# Mutating a nanobody against a DpnD/PcfM-like protein

The target is a DpnD/PcfM-like protein from Lachnospira multipara, possibly just one domain of it. The binder is a 126-residue nanobody.

Target sequence: MKPEEFINEDEEYIIPVTWEVYSTIKVKGAKNLQDAIEYAKTHIDDIPLGNGEYIDGSYKIEINNDDEAIAAQDYADIGGVVIYTNPYREYALEVKVNGEFDRQIDIFVSAEEAEEAAKEISLKPNETIDIVCIEYDENMHELSSESIY

Starting nanobody: QVQLQESGGGLVQAGGSLRLSCAASGGTFSNYATAWFRQAPGKAREFAAGISPGGSRTDYEDSVKGRFTISRDNAKNTMYLQMNSLKPEDTAVYYCAAISRYPRPGYWRVEDLDYWGKGTQVTVSS

The site is mostly β-strand, centred on target residues F101 to F108. It mixes acidic side chains (E90, E94, D106) with aromatic and hydrophobic ones (Y88, I107, Y136, M140), and the nanobody meets it mainly through CDR2 and CDR3. Numbering is sequential along each chain and follows no antibody scheme.

All structures and binding outcomes here are computed, and none has been measured. Each mutant is built on the running best, initially the starting nanobody, and compared with it.

## Y102R

With Y102R, the binder is predicted to grip the target worse. In CDR3, arginine keeps tyrosine's backbone hydrogen bond to target Q104 and its contact with I107, and adds a salt bridge to E90. Binder R57 already pairs with that glutamate, so another positive charge may be redundant. Y102 stays.

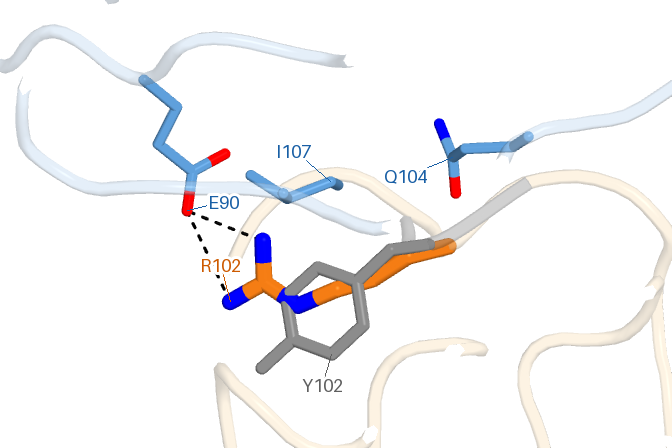
Y102R beside target E90, Q104 and I107, with the old side chain gray, the new one orange and target residues blue. Only one of the repeated predictions is pictured each time, with dashes for its possible hydrogen bonds; the discussion ignores those that don't recur across predictions.

## G54I/S100G

For G54I/S100G, predicted binding is far lower, and the complex cannot be modelled reliably. The backbone of G54, in CDR2, normally hydrogen-bonds to target I105 and D106, while S100, in CDR3, only grazes target F101 and Q104. Isoleucine may crowd that close backbone approach, though neither mutation is tried alone.

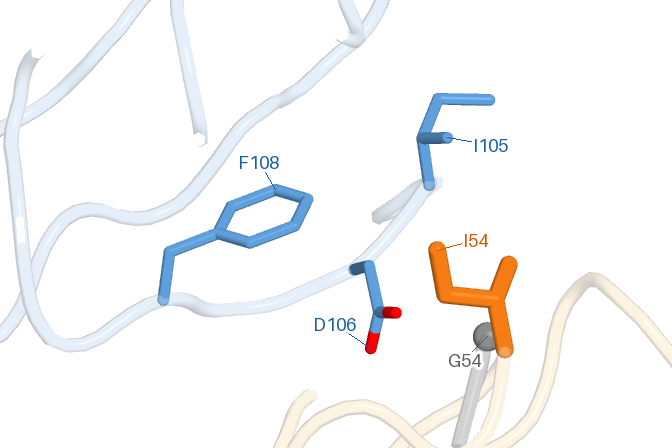
G54I laid onto the earlier pose, near target I105, D106 and F108.

## R57W/R101T

The R57W/R101T mutant is a much weaker predicted hit than the running best, with no trustworthy pose. R57, in CDR2, had bonded to target Y88 and E90, and R101, in CDR3, to target E94. Neither replacement can form a salt bridge, and losing both charges on an acidic surface plausibly hurts.

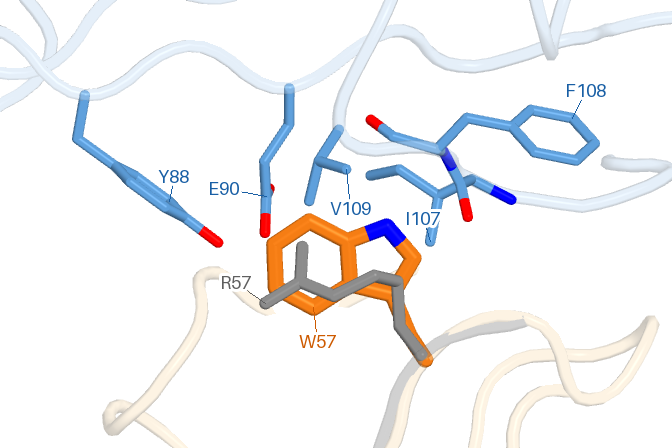
R57W laid onto the earlier pose, near target Y88, E90, I107 and V109.

## S52N

Against the target, the S52N mutant is predicted to perform far worse than the running best. S52, in CDR2, hydrogen-bonds to target D106. Asparagine can donate hydrogen bonds too, yet the model finds no convincing placement, suggesting that the spot needs serine's small size.

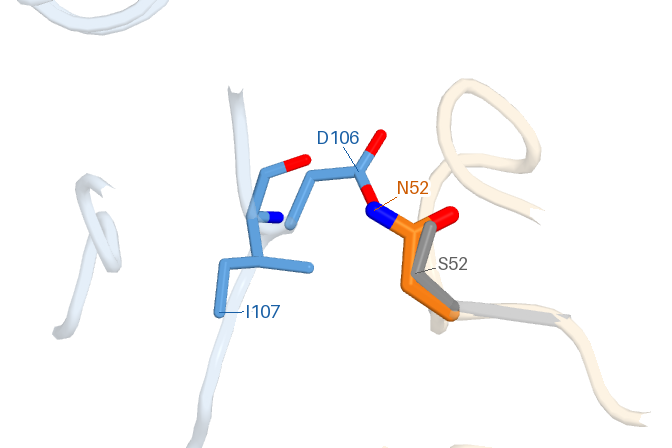
S52N laid onto the earlier pose, beside target D106 and I107.

## S52D

With S52D, the modelled grip is much worse, and the pose is again unresolved. Aspartate is also larger than serine, and it replaces a hydrogen-bond donor with a negative charge that would likely repel target D106.

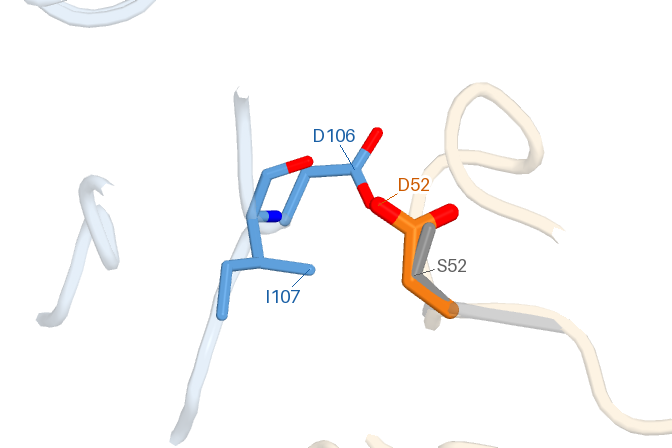
S52D laid onto the earlier pose, beside target D106 and I107.

## S30R/P53V

For S30R/P53V, computed binding is far lower. Position 30, in CDR1, still just brushes target Q104, and valine rests against that residue as the CDR2 proline did. The pose shifts, however. Despite new contacts elsewhere, binder N31 leaves target R103, and binder R101 loses target E94 and F101. Proline may help hold CDR2 in shape, but its effect is not isolated.

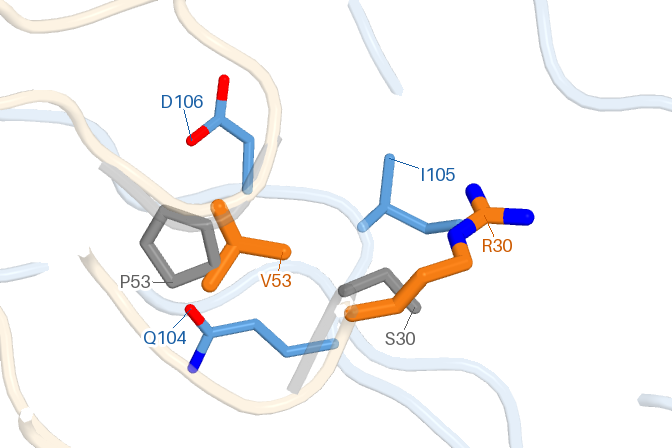
S30R/P53V near target Q104, I105 and D106, with the old binder laid onto the new pose.

## S56R/R57M

The S56R/R57M mutant is a stronger predicted hit than the running best. In CDR2, R56 gives up serine's side-chain hydrogen bond to target D106 but keeps the backbone bond and the F108 contact, and it reaches E113 for a salt bridge. M57 drops the bonds to target Y88 and E90 while still lying against I107 and V109, a hydrophobic patch that should suit methionine. Both mutations carry forward, sharing the credit.

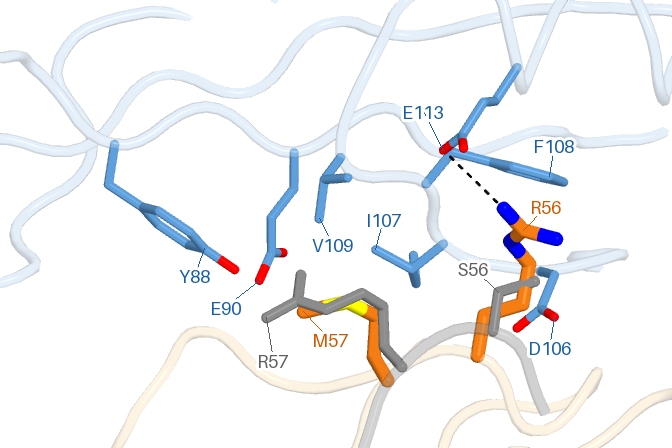
S56R/R57M among target Y88, E90, D106, I107, F108, V109 and E113.

## R104P/Y107H

The R104P/Y107H mutant is predicted to outperform the running best. In CDR3, proline maintains arginine's contact with target Y136, and histidine meets target M140 where tyrosine had no consistent partner. Neighbouring binder P105 trades target Y136 for Y84, and binder M57 picks up target E11. A stiffer loop, the added M140 contact or both could explain the gain. The pair joins the running best.

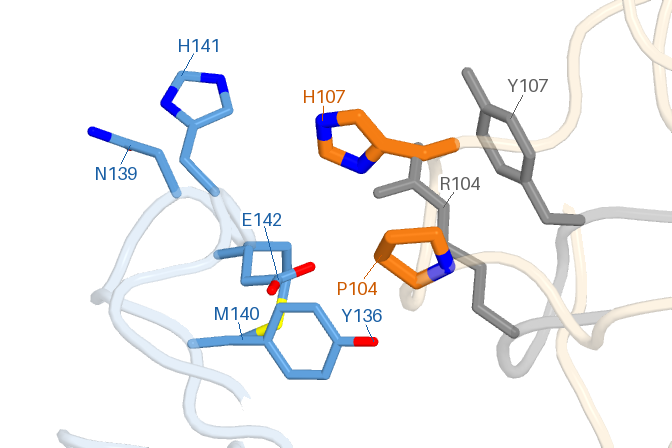
R104P/Y107H near target Y136, N139, M140 and H141.

## Y102L/P104I

With Y102L/P104I, the predicted grip is far worse, and no dependable pose emerges. Y102 had contacted target Q104 and I107, and P104 had leaned on target Y136. Both replacements are hydrophobic, which is evidently not enough here. They may distort CDR3, but the old contacts cannot say which is responsible.

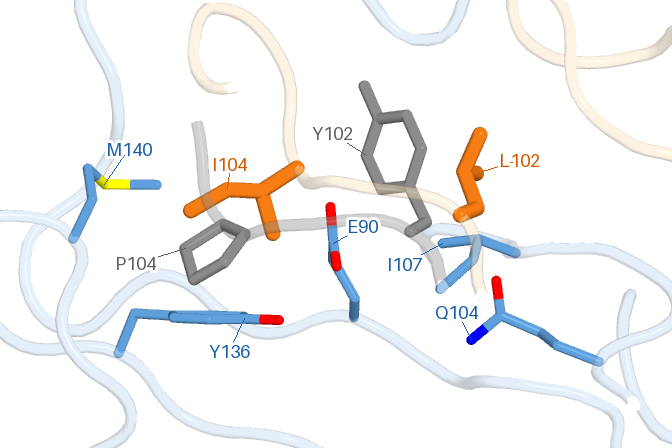
Y102L/P104I near target E90, Q104, I107, Y136 and M140.

## Y102R on the updated binder

For Y102R on this background, predicted binding is higher. As before, arginine retains target Q104 and I107 and forms a salt bridge with E90. Binder H107 also gains a hydrogen bond to the backbone of target N139, and binder S100 settles against target F101, while M57 lets go of target E11.

Why the reversal? R57M has left target E90 without its arginine, so R102 probably now fills a vacancy, although the other accumulated mutations may contribute. Y102R is kept.

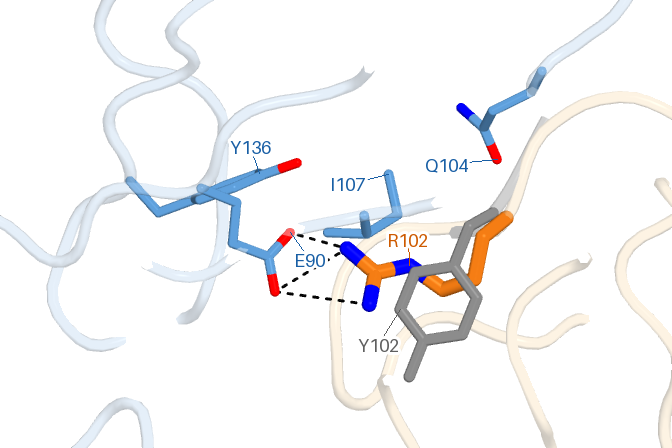
Y102R beside target E90, Q104, I107 and Y136.

## S52M/S100R

The S52M/S100R mutant is a far weaker hit in the model. Methionine touches target Q104, D106 and I107 but lacks serine's hydrogen bond to D106. R100 exchanges the contact with target F101 for a salt bridge and hydrogen bond to target D102, and binder M57 loses target V109. The result fits the earlier preference for serine at 52, though R100 may share the blame.

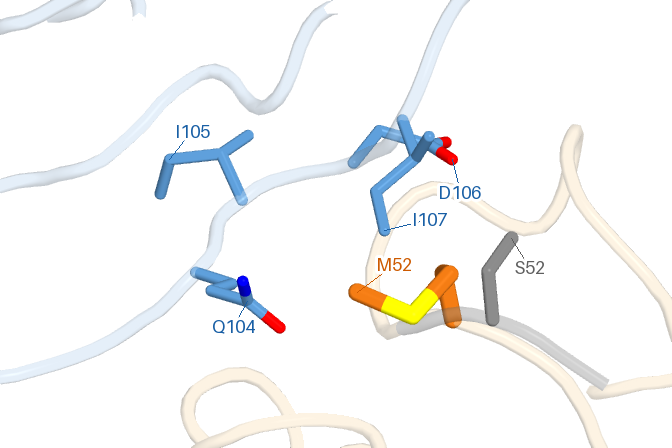
S52M beside target Q104, I105, D106 and I107.

## P53I/P105T

The P53I/P105T mutant is expected to perform far worse than the running best, and its placement is uncertain. P53 had sat against target Q104, and P105, in CDR3, against target P3, E90 and M140. Removing both prolines may loosen the two main binding loops at once.

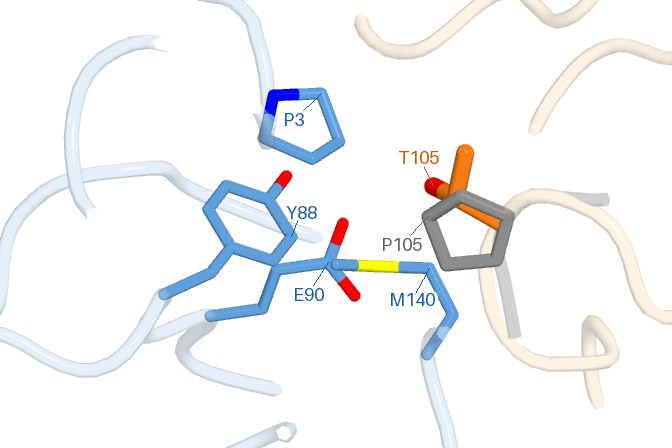
P105T laid onto the earlier pose, near target P3, Y88, E90 and M140.

## R101F/P105E

With R101F/P105E, the computed grip is much worse. Phenylalanine keeps only target Q104, losing the E94 salt bridge and the contact with the target's own F101. Glutamate keeps target M140 but loses P3 and E90. Together they make CDR3 more negative, probably a poor match for this acidic surface.

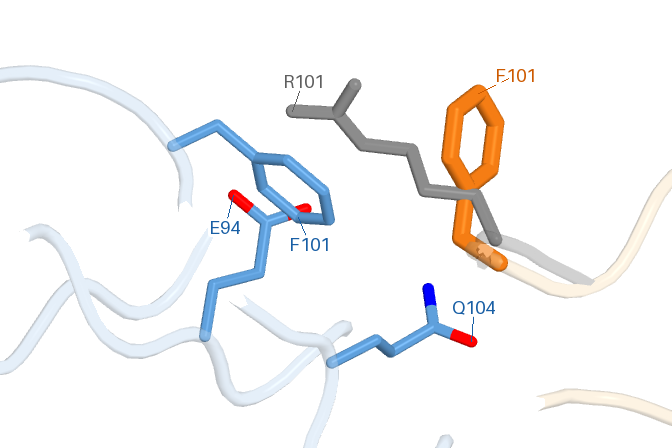
R101F near target E94, F101 and Q104.

## S100N/P105G

For S100N/P105G, predicted binding is lower. Asparagine touches target F101 as serine did. Glycine forms a backbone hydrogen bond to target Y136 but gives up proline's contacts with P3, E90 and M140. Binder P104 also loses target Y136, and H107 its bond to target N139, hinting at a slacker CDR3. The running best stands.

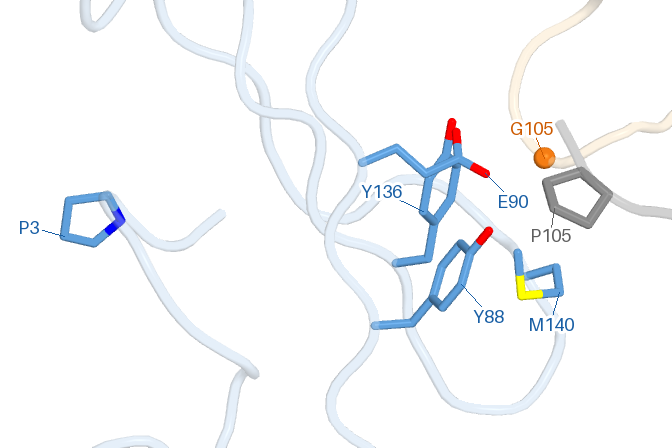
P105G among target P3, Y88, E90, Y136 and M140.

## R56S/R102E

The R56S/R102E mutant is a much weaker predicted hit than the running best. Serine restores its hydrogen bond to target D106 but forfeits the E113 salt bridge. Glutamate preserves the contacts with target Q104 and I107, yet loses the bridge to E90 and puts a like charge nearby. Weaker charge pairing is the likely cost, with each mutation's share unknown.

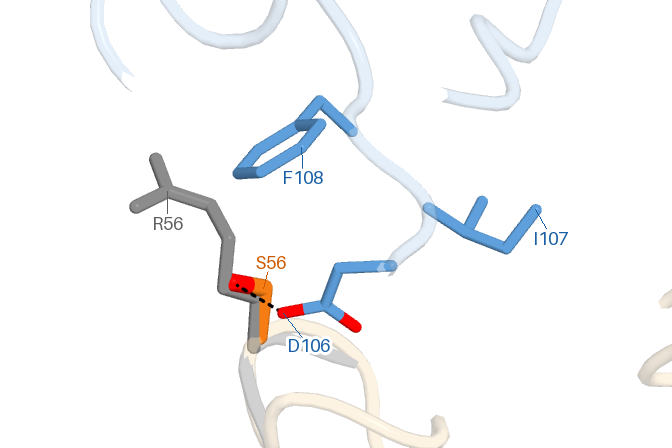
R56S near target D106, I107 and F108, with the old binder laid onto the new pose.

## The best design

The best design carries S56R/R57M/Y102R/R104P/Y107H. It is predicted to bind far better than the starting nanobody, with a confidently modelled interface.

Final nanobody: QVQLQESGGGLVQAGGSLRLSCAASGGTFSNYATAWFRQAPGKAREFAAGISPGGRMTDYEDSVKGRFTISRDNAKNTMYLQMNSLKPEDTAVYYCAAISRRPPPGHWRVEDLDYWGKGTQVTVSS

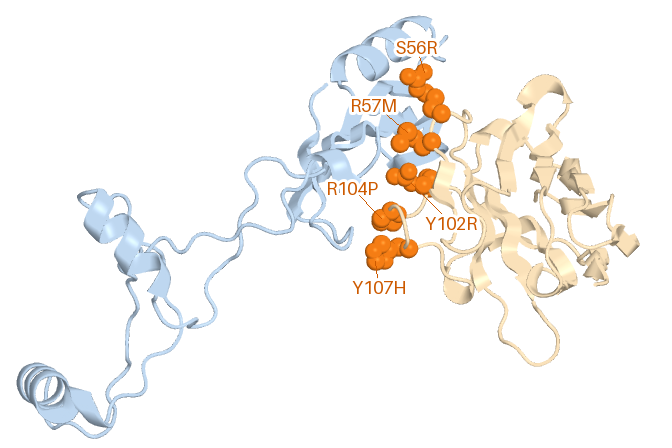
The whole final complex, with the target pale blue, the binder pale orange and side chains that differ from the start as orange spheres.

## What this target wants

The predictions favor a CDR2 that lies close against the target's strand at I105 and D106. That means a small hydrogen-bonding serine at binder position 52, proline at 53, and glycines at 54 and 55 bonding through their backbones. The evidence is most direct for S52, since most other positions were changed only in pairs.

Around this core, they favor arginines with separate acidic partners: binder R56 with target E113, R101 with E94, and R102 with E90. Binder M57 covers target I107 and V109. In CDR3, P104 meets target Y136, P105 meets P3, E90 and M140, and H107 hydrogen-bonds to the backbone of N139 and M140.

The predictions disfavor bulkier residues at binder positions 52 to 54, replacing the loop prolines, and acidic side chains near the target's own. Nor is an extra salt bridge automatically a gain: arginine at 102 improves predicted binding only on the background where it no longer shares target E90 with binder R57.